Binder mutants against an Imm50 family immunity protein

The target is an Imm50 family immunity protein from Alphaproteobacteria.

Target sequence: MRHPAQATGCTPRFHDAELLEITLSSNRQSTLRIHAWVMTDEVDSQGYFVQDKHVVVTVTLDQVTHVALSDFHLKGIIFDLRITRIDDAYQISWTGSYGVEGTLRAKQVSFDLCAGKP

Starting minibinder: RLHLKFELIEEKEDEEEEVLFIKFKIFEDEPIYVDVIVKKINGRLRAFIERLYYEDDGEEYDLSDNPEALEMAKRALSILIMFNGLDAIIQ

A model of the two together, with the target as the first chain:
């Protein structure tokens, strides 16, 4: 699957973010918690997209259909993390700077952003 | 502490036009729906909010002039852009 940015050479996303927690459930919601930060020097001129310096993103996954995890014992520093559409589902995939990586596929994804550190 | 909850509804790529469509929903008292188009203009990816609305009793009500709704939509979109690995400017 290709995005327009994929064809032009994408920058890694969530680089240096920390994978805080994965909760997997076969018959309930699963979650992925990420501690990340965004630039804060883009304060409200006219664009209004103010970015907190630190954020905890909780990704909630419904109807997980695929799980693959590697090197989970290593430090959970993210090199690149992406979400893509695959058929009628969504896939979240990441690679780790220290080797922790994984792929989750689910029918629905939702997000809860909490400003601040974990 | 700001909580912003949203759900990805649709993501569709048109490879011929080199355009990505994203639809998501922000959870407020009434759900706010956001339609986004991402395309390359002058060598740079740009993300446009095409529609911003809520539904009440089967009717759609435009929120494009509501600054609070627009701010929430842009904040959620910036995270979705990060998830998609897009180096895009939100318009």
């Amino acid at each position: 699957m290709r995005h327009p940015a994929q064809a032009t050479g994408c920058t890694p996303r969530f680089h240096d973010a920390e994978l805080l927690e994965i909760t997997l459930s076969s018959n309930r919601q699963s979650t992925l918690r990420i501690h990340a930060w965004v630039m804060t020097d883009e304060v409200d001129s006219q664009g209004y997209f103010v970015q907190d310096k630190h954020v905890v993103v909780t990704v909630t996954l419904d109807q997980v259909t695929h799980v693959a995890l590697s090197d989970f014992h290593l430090k959970g520093i993210i090199f690149d993390l992406r979400i893509t559409r695959i058929d009628d589902a969504y896939q979240i995939s990441w690679t780790g700077s220290y080797g922790v990586e994984g792929t989750l596929r689910a029918k629905q994804v939702s997000f809860d952003l909490c400003a601040g550190k974990p | 502490r700001l909580h912003l909850k949203f759900e990805l509804i649709e993501e569709k790529e048109d490879e011929e036009e080199e355009v990505l469509f994203i639809k998501f929903k922000i959870f407020e008292d009434e759900p706010i729906y956001v339609d986004v188009i991402v395309k390359k203009i002058n060598g740079r990816l740009r993300a446009f909010i095409e529609r911003l609305y809520y539904e009440d009793d089967g009717e759609e009500y435009d929120l494009s002039d509501n600054p609070e709704a627009l701010e929430m939509a842009k904040r959620a979109l910036s995270i979705l852009i990060m998830f998609n690995g897009l180096d895009a400017i939100i318009q």

Every structure and outcome here is a computed prediction, and none has been measured in a laboratory.

Problem. Does Glu7Leu/Glu11Asp weaken the starting binder's predicted hold on the target?

Solution. Yes, it is predicted to be far weaker, and the starting design remains the incumbent. On the binder's first strand, Glu7 hydrogen-bonds to target Gln108 and Glu11 to target His3. Leucine cannot make the former bond, and the shorter aspartate may miss the latter, but the mutant cannot be docked reliably enough to check.

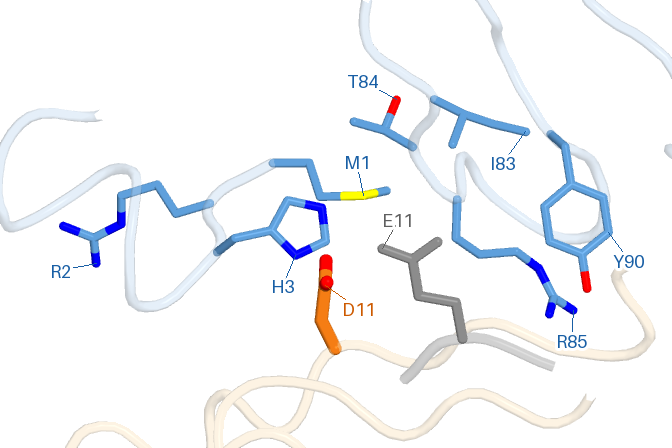
Glu11Asp overlaid on the earlier pose near target His3, Arg85 and Tyr90, with the old side chain gray, the new one orange and target residues blue. The close-ups each come from a single predicted structure, whose polar contacts are dashed; the description keeps to bonds found in a majority of the models.

Problem. Is Leu20Ala/Leu45Phe expected to increase affinity for the target?

Solution. No, a decrease is expected. Binder Leu20, on the second strand, rests against target His3, and Leu45, on the fourth, against target Ala5. Shrinking one and enlarging the other may spoil the fit to the target's N-terminal stretch, although the new placement is uncertain.

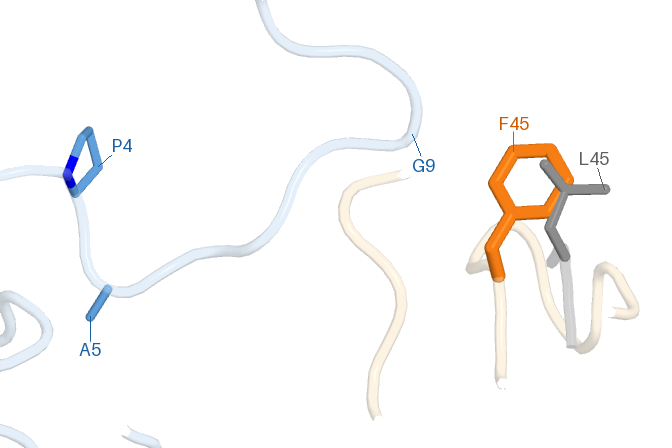
Leu45Phe with target Pro4, Ala5 and Gly9.

Problem. What would you expect from Lys5Ala/Phe83Met/Asp87Leu?

Solution. Expect much weaker binding, with no dependable pose. In the incumbent, first-strand Lys5 lies against target Asp112, helix residue Phe83 fills a hydrophobic pocket including target Ile34, Val57 and Phe111, and loop residue Asp87 forms a salt bridge with target Arg13. Losing both charges could matter, but the three changes cannot be judged separately.

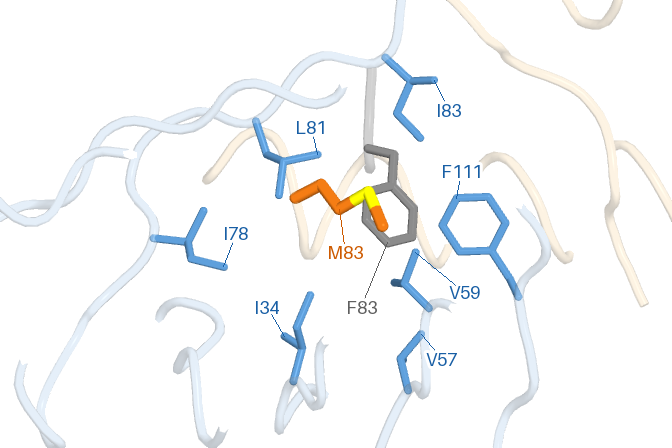
Phe83Met with target Ile34, Val57, Val59 and Phe111.

Problem. Does Arg1Asp/Met82Phe/Phe83Met make for a weaker binder?

Solution. Yes, far weaker in the prediction. The incumbent's Arg1 hydrogen-bonds to the backbone of target Ala115, and its Met82, on the helix, touches target Arg13, Phe14 and Val38. The mutant reverses the terminal side chain's charge and swaps two neighboring helix residues. With no trustworthy complex, the cause stays open.

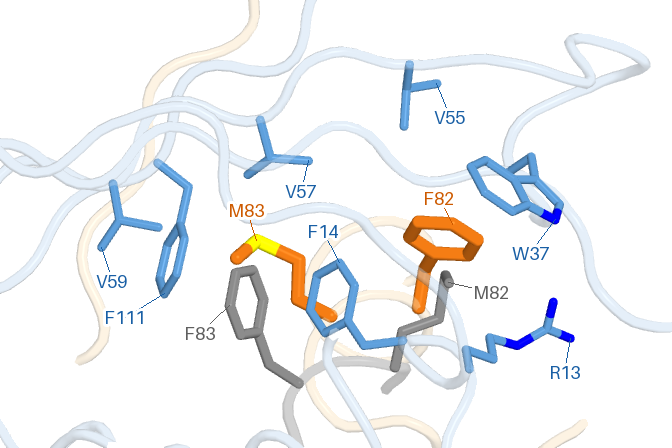
Phe83Met and Met82Phe with target Arg13, Phe14, Val57 and Phe111.

Problem. Should Phe6Tyr/Phe83Tyr/Ala88Phe raise affinity?

Solution. No, a large drop is expected, and the pose becomes unreliable. Binder Phe6, on the first strand, and Phe83 both contact target Phe111, while loop residue Ala88 only grazes target Arg13. Tyrosine brings a hydroxyl into each hydrophobic site, which is plausibly costly without a hydrogen-bond partner. The added bulk at 88 may also contribute.

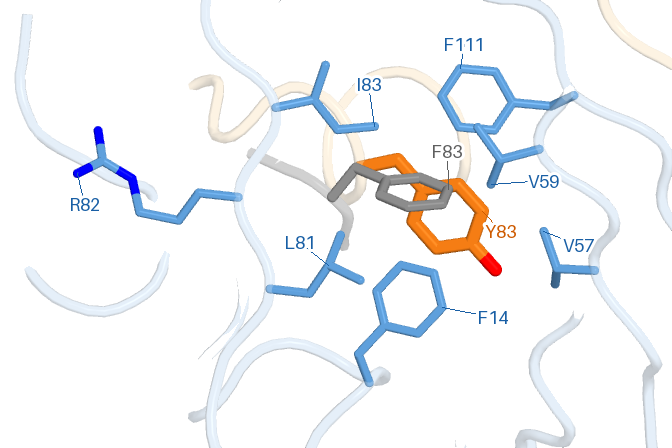
Phe83Tyr with target Phe14, Val57, Val59 and Phe111.

Problem. What is likely to happen with Lys5Pro/Glu15Asp?

Solution. Expect much weaker binding. Binder Glu15 sits in a loop without lasting target contact, but Lys5 lies between Leu4 and Phe6, whose backbones pair with target Leu113 and Phe111. Proline lacks an amide hydrogen and distorts strands, making it the likelier cause, though no clear pose emerges to confirm this.

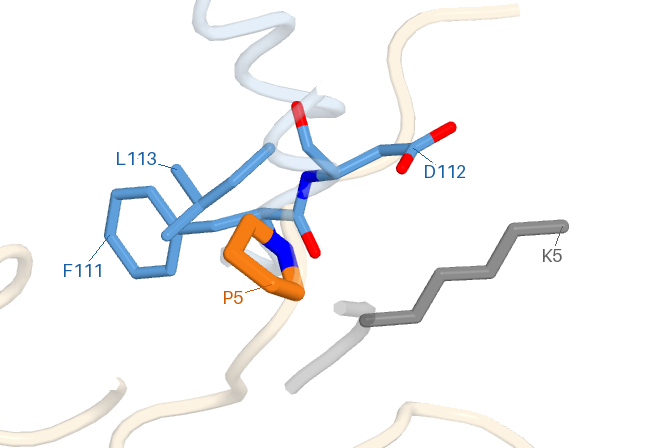
Lys5Pro overlaid on the earlier pose beside target Phe111, Asp112 and Leu113.

Problem. Is Glu18Ala/Ile79Met a weaker binder than the incumbent?

Solution. Yes, the prediction is far weaker. Binder Glu18, on the second strand, makes no consistent target contact, whereas Ile79 on the helix leans on target Leu113. Flexible methionine may fit there less well than branched isoleucine, but the mutant's position is too uncertain to show it.

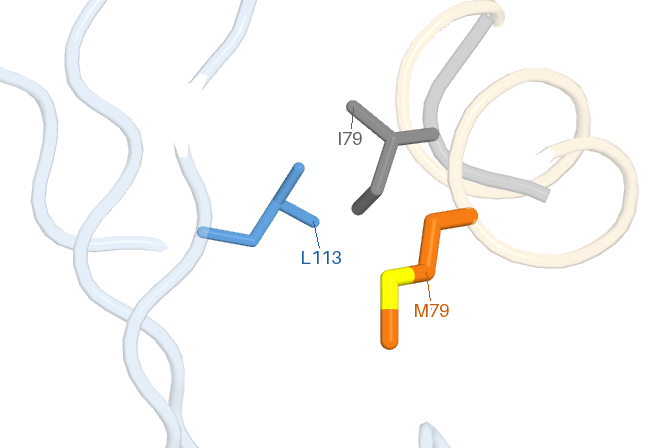
Ile79Met with target Leu113.

Problem. Is Glu71Leu/Leu80Ile/Phe83Ser expected to improve affinity?

Solution. No, a large decrease is expected, with no credible docking. All three lie on the binder's helix: Glu71 has no regular target partner, Leu80 meets target Phe111, and Phe83 occupies the pocket. Small, polar serine would leave that pocket mostly empty, which is the most plausible explanation.

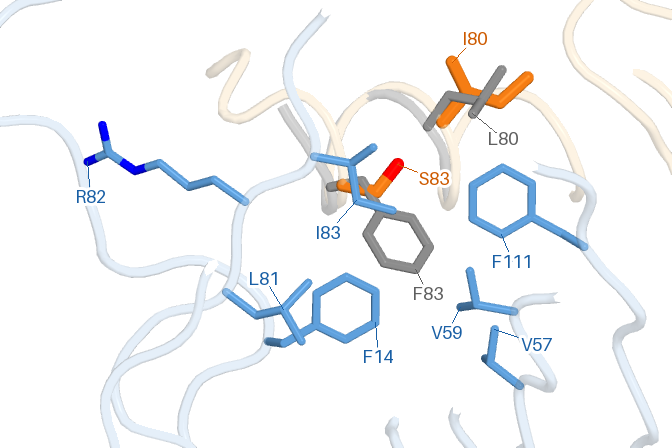
Phe83Ser and Leu80Ile with target Phe14, Val57, Leu81 and Phe111.

Problem. What would you expect from Lys5Glu/Ile9Val/Glu18Asn?

Solution. Expect weaker binding, again without a secure pose. Binder Ile9 hydrogen-bonds to target Tyr90 through its backbone, which valine could also do, and Glu18 is not a steady contact. Glutamate at 5 would put a negative charge beside target Asp112, so repulsion is a reasonable guess.

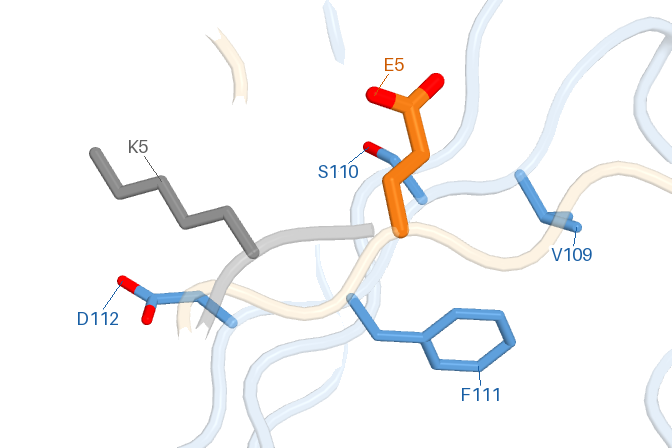
Lys5Glu overlaid on the earlier pose near target Ser110, Phe111 and Asp112.

Problem. Does Leu4Val/Glu11Ile weaken the binder?

Solution. No, it is predicted to bind far more strongly, and it becomes the incumbent. Binder Val4 keeps leucine's backbone bond and packing with target Leu113. Ile11 gives up glutamate's contacts with target His3 and Arg85 and lies against target Tyr90. The pose shifts: binder Asn84 gains a hydrogen bond to the backbone of target Ile83, while binder Leu86 loses its bond to target Arg13.

Both new residues are beta-branched and favor strands, and isoleucine suits an aromatic neighbor. Either effect could help, and neither change is tested alone.

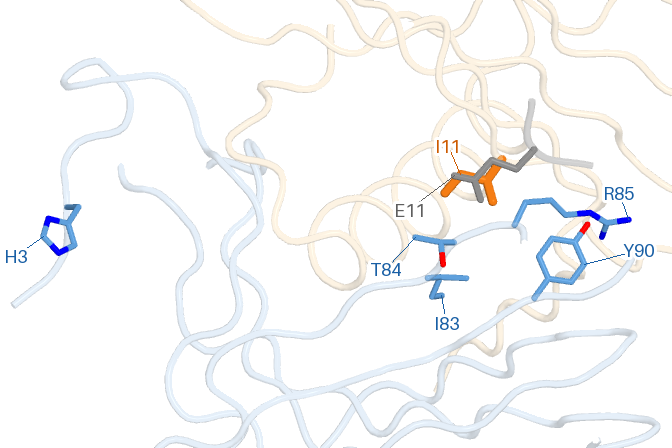
Glu11Ile with target His3, Arg85 and Tyr90.

Problem. Is Lys5Asn/Glu7Ile/Ile81Val expected to raise affinity over this incumbent?

Solution. No, a large decrease is expected. Binder Asn5 only brushes target Phe111 and Asp112, where lysine lay firmly against the aspartate. Ile7 keeps the contact with target Ser110 and adds Gln108, while helix residue Val81 loses a faint touch on target Pro12. Removing the positive charge beside Asp112 may be the main cost.

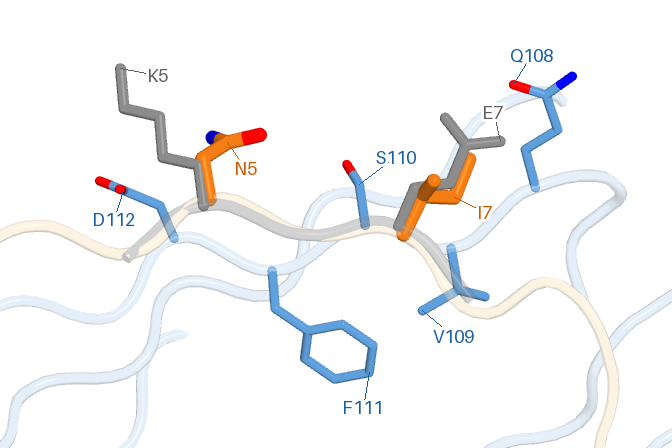
Glu7Ile and Lys5Asn with target Gln108, Ser110 and Asp112.

Problem. What would you expect from Arg1Leu/Val4Asn?

Solution. Expect weaker binding. Binder Leu1 loses arginine's slight contact with target Ala115, and Asn4 keeps both the backbone bond and the packing with target Leu113. The contacts explain little, but polar asparagine is probably a poorer neighbor for leucine and a poorer strand former than valine.

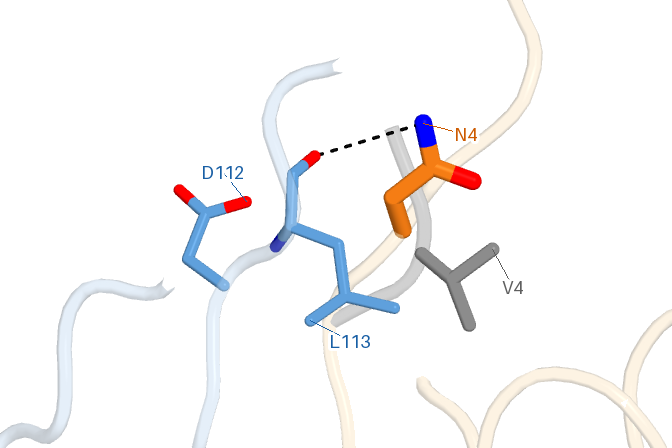
Val4Asn with target Asp112 and Leu113.

Problem. Does Arg1Asp/Ile81Leu/Asn84Ala make the binder weaker?

Solution. Yes, far weaker by prediction. Binder positions 1 and 81 lose their light contacts with target Ala115 and Pro12. At the helix end, Ala84 cannot make asparagine's hydrogen bond to target Ile83, and binder Met82 comes away from target Val38. The losses may add up, with nothing gained to offset them.

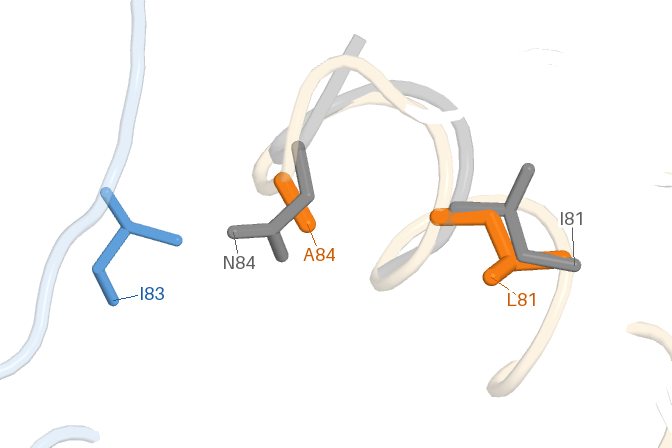
Asn84Ala and Ile81Leu near target Ile83, with the old binder overlaid on the new pose.

Problem. Should Phe83His/Ile90Val increase affinity?

Solution. No, a large decrease is expected. Binder His83 leaves the hydrophobic pocket and touches target Thr11 instead. The pose shifts, and binder Asn84 trades its bond to target Ile83 for contact with target Met39. Val90, on the last strand, loses only a marginal contact with target Pro12, so the likelier cause is that histidine is too polar for the pocket.

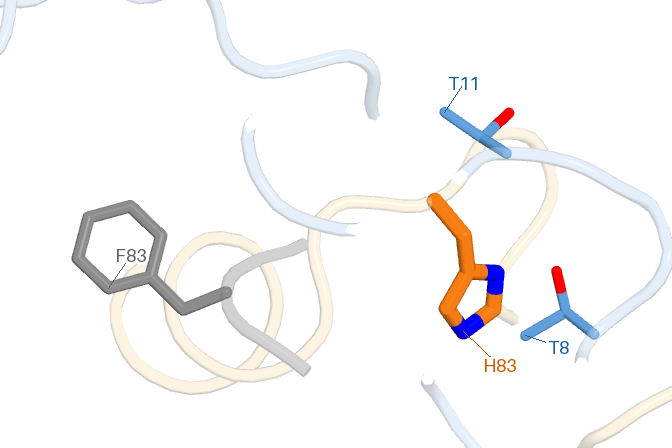
Phe83His with target Thr8 and Thr11, with the old binder overlaid on the new pose.

Problem. What would you expect from Lys12Glu/Met82Phe/Asn84Ala?

Solution. Expect stronger binding, and this mutant becomes the incumbent. Binder position 12 has no stable target contact before or after. Whereas Met82 touched target Pro12, Arg13, Phe14 and Val38, Phe82 settles among target Phe14, His15, Asp16, Ala17, Ala36 and Leu81. Ala84 loses the hydrogen bond to target Ile83, but binder Gly85 gains a backbone bond with target Leu81, and binder Glu7 bonds to target Gln108. Target Phe14 now meets binder Ile79 in place of Phe83.

The ring at 82 plausibly seats the helix better. Yet Met82Phe and Asn84Ala each appear earlier in poor mutants, so the gain belongs to this combination.

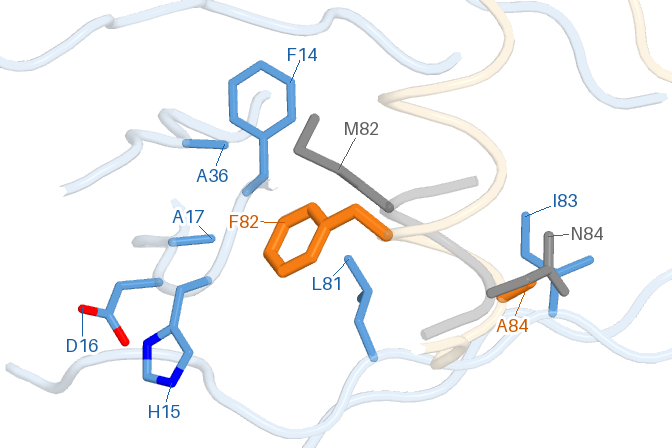
Met82Phe and Asn84Ala with target Phe14, His15, Ala36, Leu81 and Ile83.

Problem. Is Ile9Leu/Phe83Met/Ile89Glu a weaker binder than this incumbent?

Solution. No, it is predicted to be about equivalent, and the incumbent stays. Binder Leu9 retains the backbone bond to target Tyr90, last-strand Glu89 comes just within reach of target Arg13, and Glu7 loses its bond to target Gln108. Met83 no longer reaches target Val57, Leu81 or Ile83 with its side chain, but still contacts Ile34, Val59 and Phe111 and keeps its backbone bonds. In this background, the pocket apparently accepts another sizable nonpolar residue.

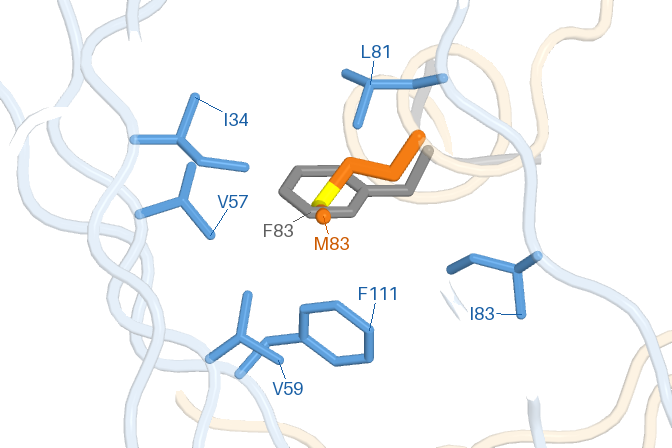
Phe83Met with target Ile34, Val57, Val59 and Phe111.

Problem. Is Glu10Met/Glu12Ile/Phe82Ser expected to increase affinity?

Solution. No, a large decrease is expected. On the binder's first strand, position 10 still just skims target Tyr90 and position 12 remains uninvolved. Ser82 keeps only target Phe14 from the patch that the ring covered. The pose shifts, pulling binder Ile11 off target Tyr90 and binder Ile79 off target Phe14, which returns to binder Phe83. Losing the bulk at 82 probably unseats the helix.

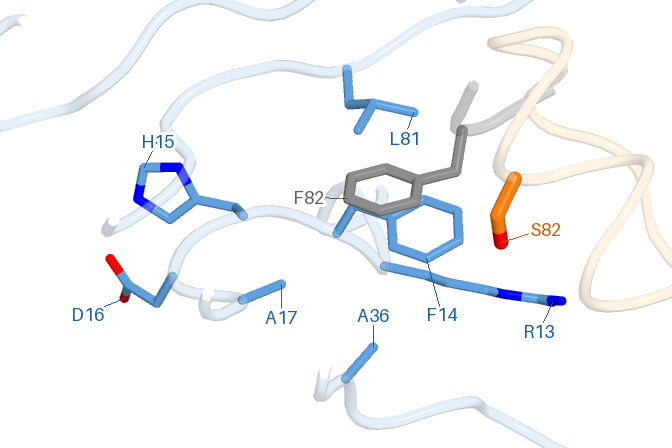
Phe82Ser with target Phe14, His15, Asp16, Ala17, Ala36 and Leu81.

Problem. What would you expect from Phe6Leu/Glu7Gln/Ile11Glu?

Solution. Expect much weaker binding, with no convincing pose. In the incumbent, Phe6 lies against target Phe111, Glu7 hydrogen-bonds to target Gln108, and Ile11 rests on target Tyr90. Glutamine could still hydrogen-bond, so the lost ring at 6 and the restored charge at 11 are the likelier causes.

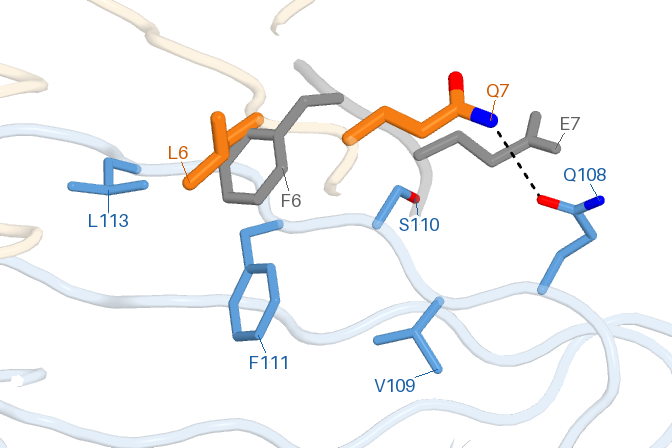
Phe6Leu and Glu7Gln with target Gln108, Ser110 and Phe111.

The best design overall is the starting binder with Leu4Val/Glu11Ile/Lys12Glu/Met82Phe/Asn84Ala. It is predicted to bind far better than the start, and its interface is modelled with confidence.

Final sequence: RLHVKFELIEIEEDEEEEVLFIKFKIFEDEPIYVDVIVKKINGRLRAFIERLYYEDDGEEYDLSDNPEALEMAKRALSILIFFAGLDAIIQ

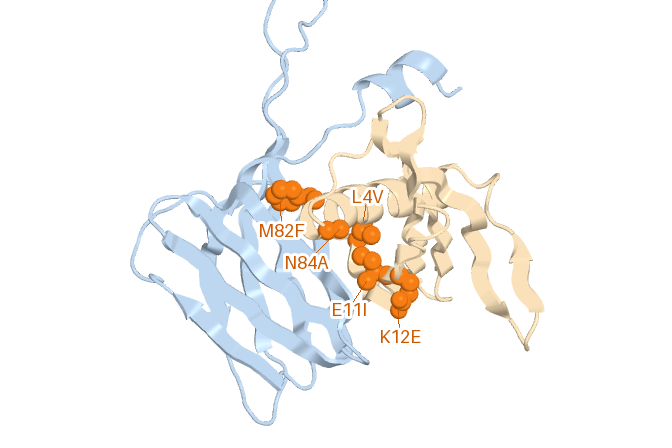
The final complex, with the target pale blue, the binder pale orange and the side chains that differ from the start as orange spheres.

The predictions favor a binder whose first strand pairs with the target, through backbone bonds from binder residues 2, 4, 6 and 8 to target Ala115, Leu113, Phe111 and Val109. Along that strand they favor valine at 4, lysine at 5 beside target Asp112, phenylalanine at 6 against target Phe111, glutamate at 7 near target Gln108, and isoleucine at 11 on target Tyr90.

On the helix, they favor hydrophobic residues at 79 and 80, phenylalanine at 82 over the patch around target Phe14 and Ala36, and phenylalanine at 83 in the pocket of target Ile34, Val59 and Phe111, where methionine can also serve. Just beyond the helix, the best design has a backbone bond from Gly85 to target Leu81 and a salt bridge from Asp87 to target Arg13.

The predictions disfavor proline in the pairing strand, loss of the positive charge at 5, asparagine at 4, an acid at 11, serine at 82, and serine, histidine or tyrosine at 83. Because every mutant combines several changes, each of these preferences is an inference.